# A nanobody against L-rhamnose mutarotase

The target, L-rhamnose mutarotase: MRRVAWQMQVRKDRVEKYKEVHRNVWPELLAVLSKHGWHRYSIFMNKDAMVFGYFETDTDFQTALEGFASEEVTARWSEAVGDLVDIPEGTEPKDIIVELEEVFHLD

The starting nanobody, numbered sequentially rather than by an antibody scheme: QLQLVESGGGLVQAGGSLRLSCTASGSALYMGWFRQGPGKEREFVASIFVIFPIKYYVDSVKGRFTISRDNAKNTLYLQMNSLKSEDTAVYYCAALRTGRRTDEDHWGKGTRVTVSS

Co-folded model of the target and the binder:
Amino acid sequence: MRRVAWQMQVRKDRVEKYKEVHRNVWPELLAVLSKHGWHRYSIFMNKDAMVFGYFETDTDFQTALEGFASEEVTARWSEAVGDLVDIPEGTEPKDIIVELEEVFHLD
Amino acid sequence: QLQLVESGGGLVQAGGSLRLSCTASGSALYMGWFRQGPGKEREFVASIFVIFPIKYYVDSVKGRFTISRDNAKNTLYLQMNSLKSEDTAVYYCAALRTGRRTDEDHWGKGTRVTVSS
């Protein structure tokens, strides 16, 4: 299993909505996450609305993202929650969801 | 094997409109349109980041072209309004694995758009 961490900026005026939608994630979306290798998956948020995701997978972040992106329900989810993410004009796609380097691990 | 099939090209008068379609057998993180005019290199037109509805356009088409995706049909669209003679080109659908062009990208065979004055 490979450990993956990522970060993303949520709009500060959308924090409560972001939390709300994640309390009631659609069962179909949960199924496609599991199907594409998103195991032991948690999302954490700091006081500046930066979110940090952590999951474990048999592949890697790029493969897990591509699998998730391929599902029809993901597009519906993206339409439902896409405006909660802080994406300034001109932001490159690679800077929206940023993979983090693992600097320590303890079993 | 990822396959991309473009359609919707044709002959249109300047000021007119066309909608291009691209049916894909799969997906990538980025889907987009490029074009190649006579005697020119293939140039970027528009793209969409699949996970979030973020759309990118070359400056020359902003306000005139709209990229969109129908996820149920796995189909990418390019709505082209207020067409100009300089929009004459072969338009290619592309599936990009990263935010940059690479050898791993997939391309359709193209659909021809001719804008007459």

Every structure and binding outcome here is predicted by computation, and none is measured.

## The hydrophobic tip of the second binding loop

The first candidate changes the binder's valine 50 and phenylalanine 52 to leucine, and its predicted affinity is higher. Phe52 lies against the target's Met8, Val85, Ile96 and Ile97, whereas Leu52 keeps only Val85. Val50 rests on target Ala69, while Leu50 merely grazes Ala69 and Ser78. Binder Pro53 also gains contact with target Gly82. The loop may sit more comfortably, though neither change can be credited alone. This pair becomes part of the baseline, the best design so far.

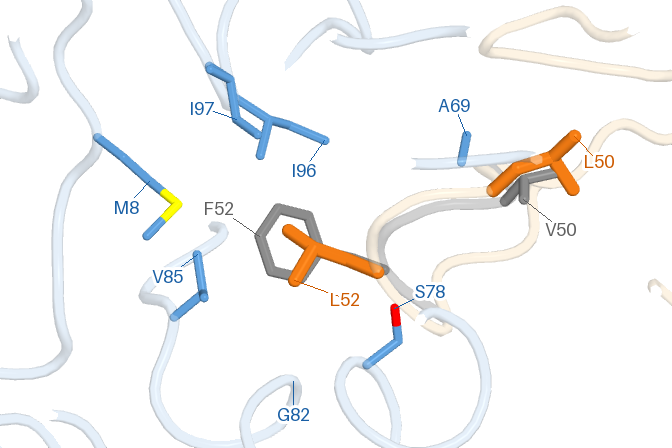
Valine 50 and phenylalanine 52 to leucine, with old side chains gray, new ones orange, and target residues, including Ala69, Val85 and Ile96, blue. The close-ups each come from a single predicted structure, whose polar contacts are dashed; the text goes by what most predictions agree on, which may be fewer bonds.

## Around target Glu66, Ile87 and Pro93

With arginine 97 changed to histidine, the nanobody is expected to be a weaker binder. Arg97 forms a salt bridge with target Glu66 and a hydrogen bond from its backbone to target Gln62. His97 hydrogen-bonds to both, but this shorter, mostly neutral side chain gives up the charge pairing, a plausible cause of the decline.

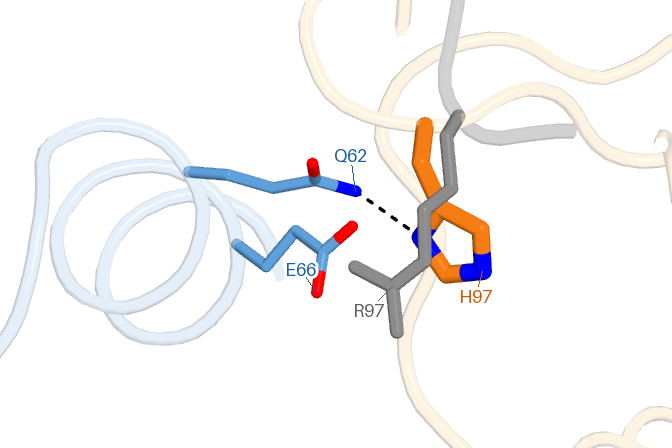
Arginine 97 to histidine, beside target Gln62 and Glu66.

Changing isoleucine 54 to serine is computed to be unfavorable. Ile54 nestles against the target's Ile87 and Ile96, which serine hardly reaches. A small polar group probably covers these hydrocarbon side chains poorly.

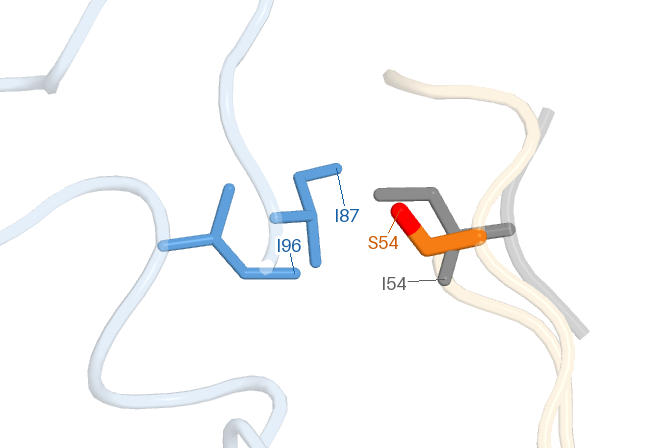
Isoleucine 54 to serine, with target Ile87 and Ile96.

Tyrosine 30 to valine makes the candidate far less likely to bind, by the model. Tyr30 leans on target Pro93 and hydrogen-bonds to its backbone, and aromatic rings are generally good partners for proline. The variant cannot be placed reliably on the target, which suggests that the tyrosine helps anchor the complex.

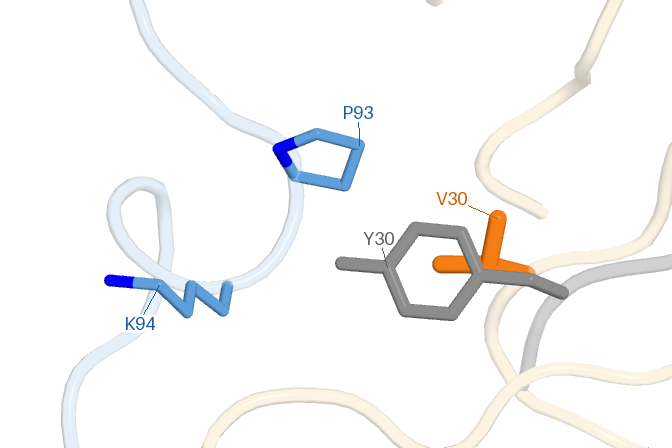
Tyrosine 30 to valine, near target Pro93 and Lys94.

Predicted affinity is lower when glycine 99 and arginine 100 both change to lysine. In the baseline, Gly99 brushes target Pro93 and Arg100 forms a salt bridge with target Glu92. The candidate's bound position is uncertain, so its contacts cannot be read. Crowding at position 99 or a poorer charge pair at 100 could be responsible.

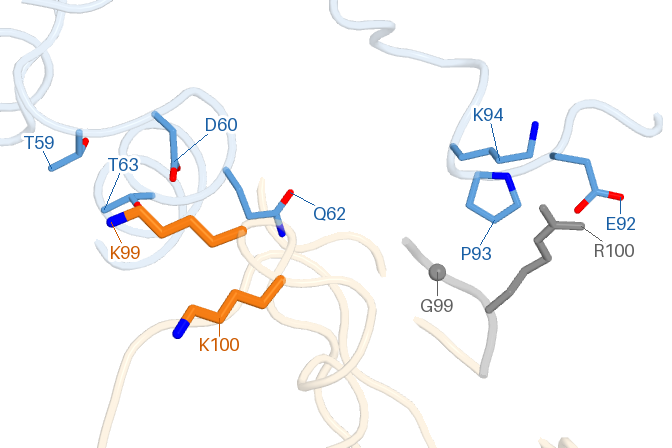
Glycine 99 and arginine 100 to lysine, laid onto the baseline pose near target Gln62, Glu92, Pro93 and Lys94.

## The turn beside target Ser78 and the edge of the third loop

Proline 53 to glycine is computed to be highly favorable, and it joins the baseline. Pro53 presses against target Ser78 and Gly82, while Gly53 only skims Ser78. Elsewhere, binder Leu52 reaches target Ile97, binder Arg69 meets target Ala75, and binder Ser27 shifts from target Ser70 to Glu66. The backbone of binder Ile51 loses its hydrogen bond to Ser78. Glycine allows backbone angles that proline forbids, so the gain may come from letting the loop and its neighbors settle differently.

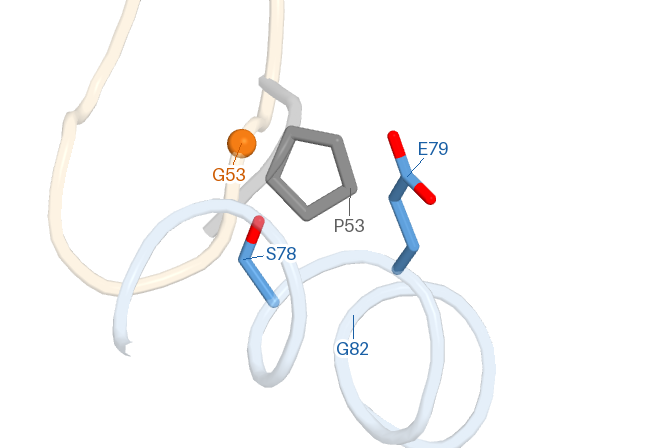
Proline 53 to glycine, beside target Ser78, Glu79 and Gly82.

Arginine 101 to lysine is predicted to be harmless, with no clear benefit. Neither residue holds a lasting contact with the target, and the charge is conserved. The baseline keeps arginine.

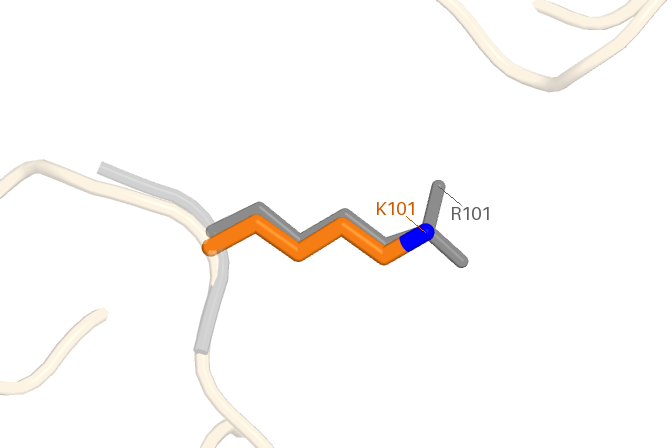
Arginine 101 to lysine, with no target residue close enough to draw.

## The surface around target Pro93 and Lys94

On the baseline that carries Gly53, tyrosine 30 to valine lowers predicted affinity. Val30 still touches target Pro93, as binder Phe49 now does, but it lacks the hydroxyl that bonds to the proline's backbone. Binder Leu52 and Ile54 also lose target Ile97 and Ile96, respectively, so the disturbance appears to spread to the second loop.

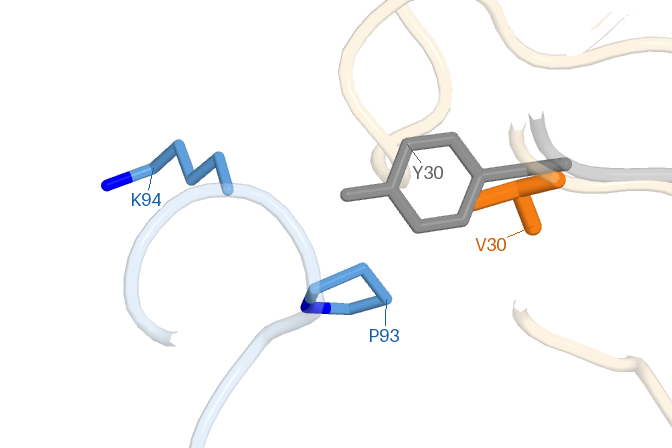
Tyrosine 30 to valine, shown with target Pro93 and Lys94.

A candidate with tyrosine 30 changed to isoleucine is less likely to bind, by the model. Ile30 keeps contact with target Pro93 but loses the hydrogen bond, and a salt bridge gained between binder Arg97 and target Glu66 does not compensate. Even a larger aliphatic group seems an incomplete substitute for tyrosine.

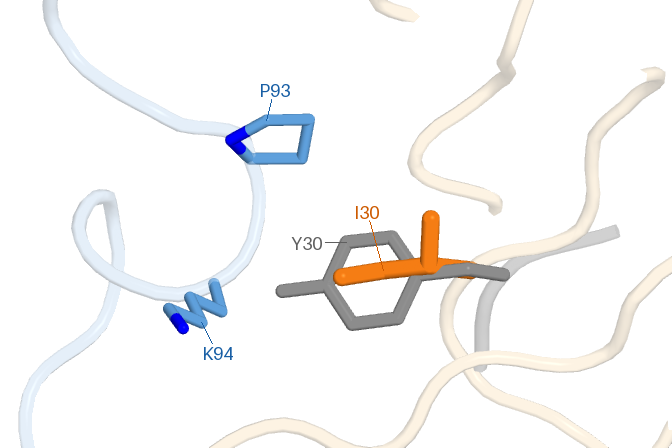
Tyrosine 30 to isoleucine, near target Pro93 and Lys94.

Together, tyrosine 56 to methionine and glycine 99 to aspartate are predicted to be harmful. Met56 preserves the tyrosine's contact with target Pro93, while Asp99 finds no steady partner. Binder Arg100 loses its salt bridge to target Glu92, perhaps because of the new negative charge beside it, although the effects of the two changes cannot be separated.

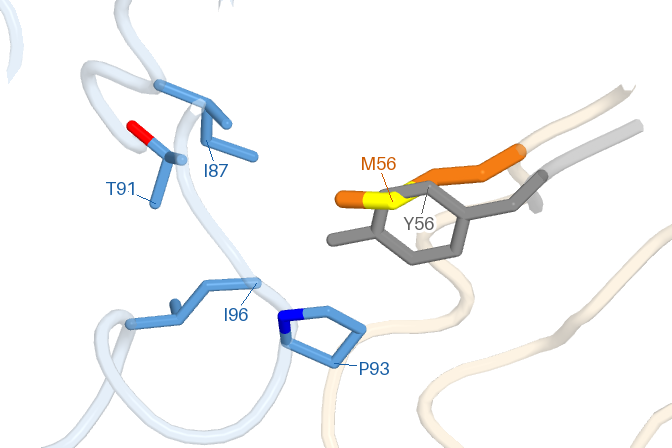
Tyrosine 56 to methionine, with target Ile87, Thr91, Pro93 and Ile96.

Glycine 99 to leucine, made alone, is computed to be unfavorable. Where glycine scarcely meets target Pro93, Leu99 lies against target Leu65 and Lys94 and bonds through its backbone to Gln62. Binder Thr98 and Arg100 also reach Gln62, and binder Arg97 pairs with target Glu66. However, the salt bridge from Arg100 to target Glu92 disappears. That loss, or strain in the loop, may outweigh the added contacts.

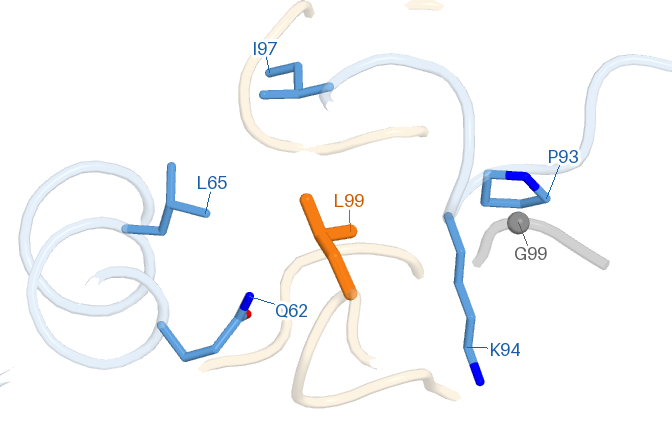
Glycine 99 to leucine, with the old binder laid onto the new pose near target Gln62, Leu65, Pro93 and Lys94.

Threonine 98 to lysine leaves predicted affinity about the same. Thr98 sits against target Lys94, whereas Lys98 makes only glancing contact with it. This packing seems to matter little, and threonine stays in the baseline.

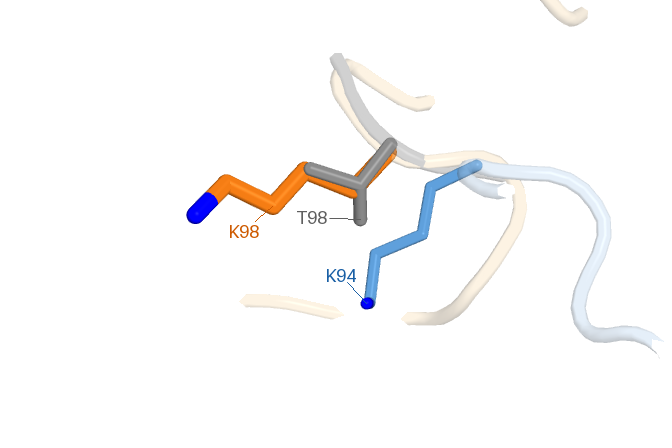
Threonine 98 to lysine, beside target Lys94.

The candidate combining tyrosine 30 to valine with threonine 98 to glutamate is expected to be a weaker binder. Glu98 could in principle pair with target Lys94, but it only grazes that residue and Gln62. Val30 touches target Pro93 without the hydrogen bond, and the second loop loses the same contacts as with valine alone. Binder Arg97 gains a salt bridge to target Glu66, while binder Arg100 loses its own to Glu92. The valine may be enough to explain the decline.

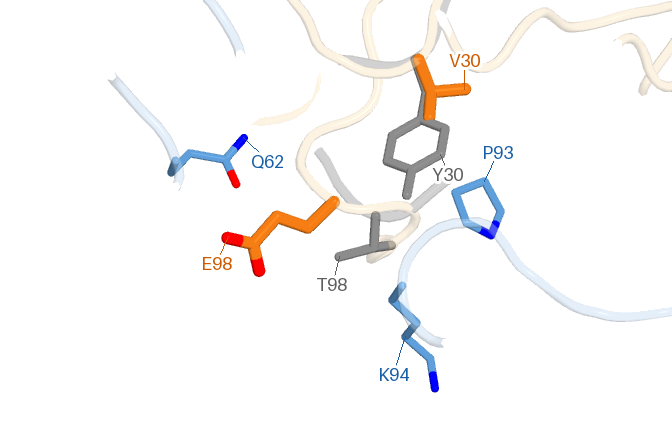
Tyrosine 30 to valine and threonine 98 to glutamate, with target Gln62, Pro93 and Lys94.

## The patch from target Ile87 to Ile97

Phenylalanine 49 to aspartate is predicted to be helpful and is carried into the baseline. Phe49 contacts target Ile96 and Ile97, while Asp49 only just reaches Ile96. Binder Tyr30 also loses its hydrogen bond to target Pro93, and binder Ile51 and Ile54 part from target Ala69 and Ile96, respectively. These are all losses, so the contacts do not explain the improvement.

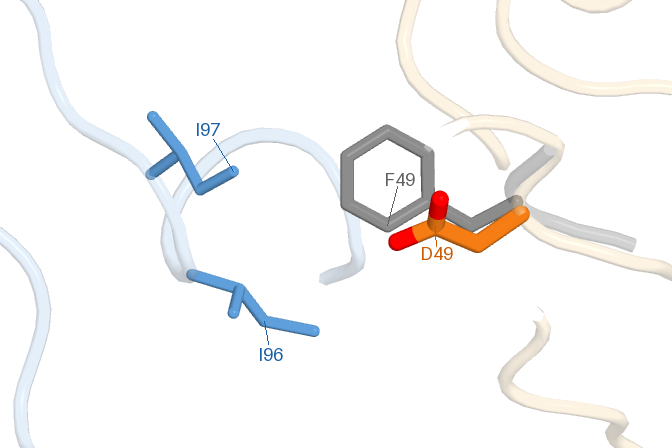
Phenylalanine 49 to aspartate, beside target Ile96 and Ile97.

With Asp49 in place, tyrosine 30 to valine gives a much lower predicted affinity. Both residues touch target Pro93, and here the tyrosine has no hydrogen bond to lose, which suggests that its ring matters in itself. Binder Thr98 loses a backbone hydrogen bond with target Lys94, and binder Arg100 leaves target Glu92. Contacts gained from binder Ile51 to target Ala69 and from binder Arg97 to target Glu66 do not make up the difference.

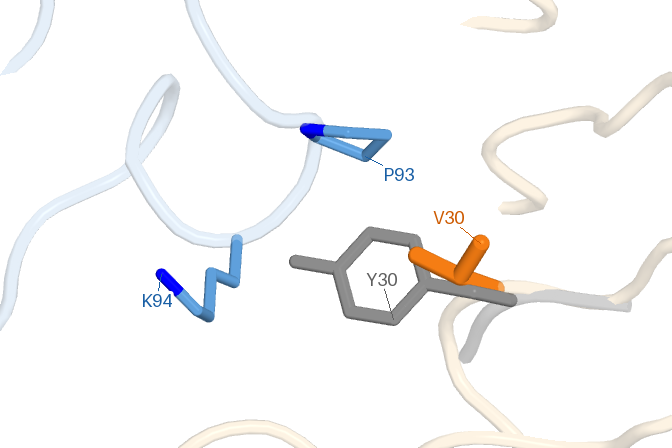
Tyrosine 30 to valine, alongside target Pro93 and Lys94.

Pairing tyrosine 30 to valine with isoleucine 54 to alanine is computed to be highly unfavorable. The original side chains rest on target Pro93 and Ile87, respectively, and with both shortened the model finds no dependable bound arrangement. Since valine alone is already very costly on this baseline, the alanine's share is unknown.

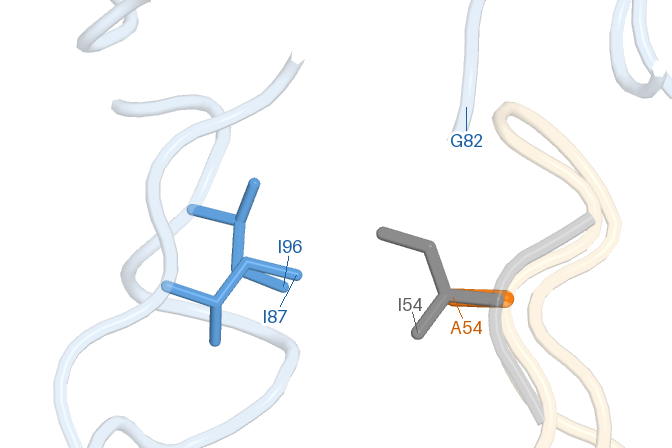
Isoleucine 54 to alanine, laid onto the baseline pose near target Gly82, Ile87 and Ile96.

## The base of the first loop and the helix bearing target Ala75

Methionine 31 to leucine makes the nanobody less likely to bind, by the model. Neither side chain steadily contacts the target. Binder Tyr30 regains its hydrogen bond to target Pro93 and binder Ile51 returns to target Ala69, so the interface offers no clear cause. This position usually faces the nanobody's core, where a branched side chain may fit less well.

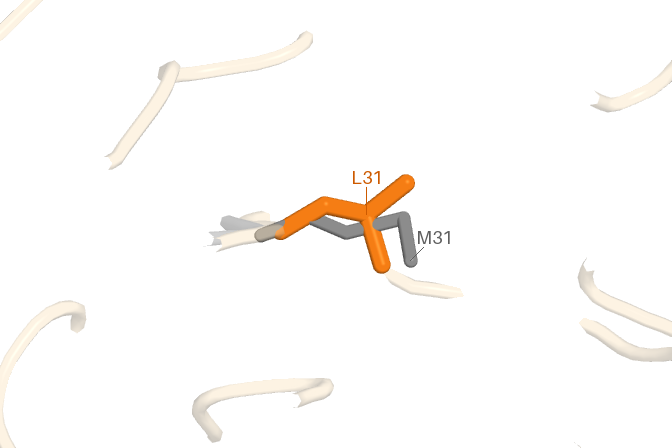
Methionine 31 to leucine, with no target residue near enough to show.

For glycine 53 to histidine, predicted affinity is lower. His53 lies against target Ala75 and Ser78, where glycine only skims the serine. Binder Arg69, in turn, loses its contact with Ala75 and its hydrogen bond to Ser78. Histidine appears to displace a useful neighbor, and the results for both histidine and proline suggest that this turn does better without a bulky residue.

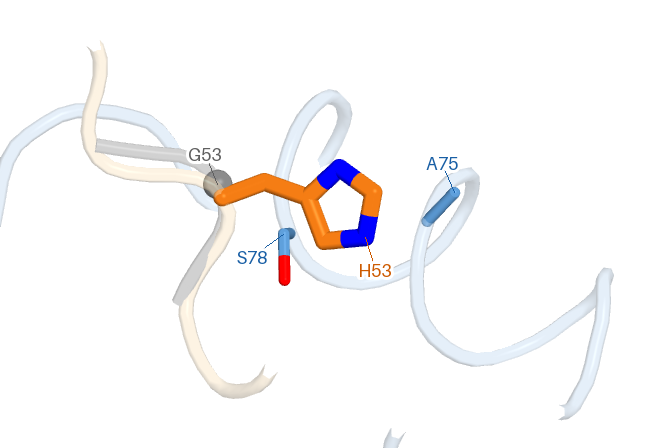
Glycine 53 to histidine, beside target Ala75 and Ser78.

## The interface as a whole

The best design overall carries phenylalanine 49 to aspartate, valine 50 to leucine, phenylalanine 52 to leucine and proline 53 to glycine. It is expected to be a far stronger binder than the starting nanobody, and its interface is modelled with confidence.

Its sequence: QLQLVESGGGLVQAGGSLRLSCTASGSALYMGWFRQGPGKEREFVASIDLILGIKYYVDSVKGRFTISRDNAKNTLYLQMNSLKSEDTAVYYCAALRTGRRTDEDHWGKGTRVTVSS

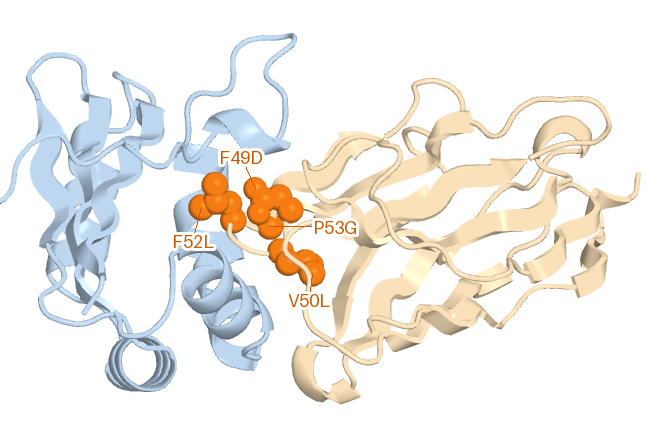
The final complex, with the target pale blue, the binder pale orange and the side chains that differ from the start as orange spheres.

The predictions favor tyrosine at binder position 30, lying with Tyr56 against target Pro93. They also favor aliphatic side chains in the second loop: Ile51 on target Leu65 and Phe68, Leu52 on target Met8, Val85 and Ile97, and Ile54 on target Ile87. Of these three, only Ile54 is tested alone. Glycine is preferred at positions 53 and 99, aspartate over phenylalanine at 49, methionine over leucine at 31, and arginine over histidine at 97.

Around this center, binder Ser27 and Leu29 meet the target helix at Glu66, and binder Arg100 rests against target Glu92. Hydrogen bonds link binder Arg69 to target Ser78, binder Asn71 to the target backbone at Ala69 and Glu71, and the backbone of binder Thr98 to that of target Lys94. Lysine is tolerated at binder position 98 or 101, without gain.

The predictions argue against valine or isoleucine at binder position 30, serine at 54, proline or histidine at 53, and added bulk at 99. They favor keeping the aromatic anchor and the hydrophobic loop while leaving room at the glycines, even where a larger side chain would touch more of the target.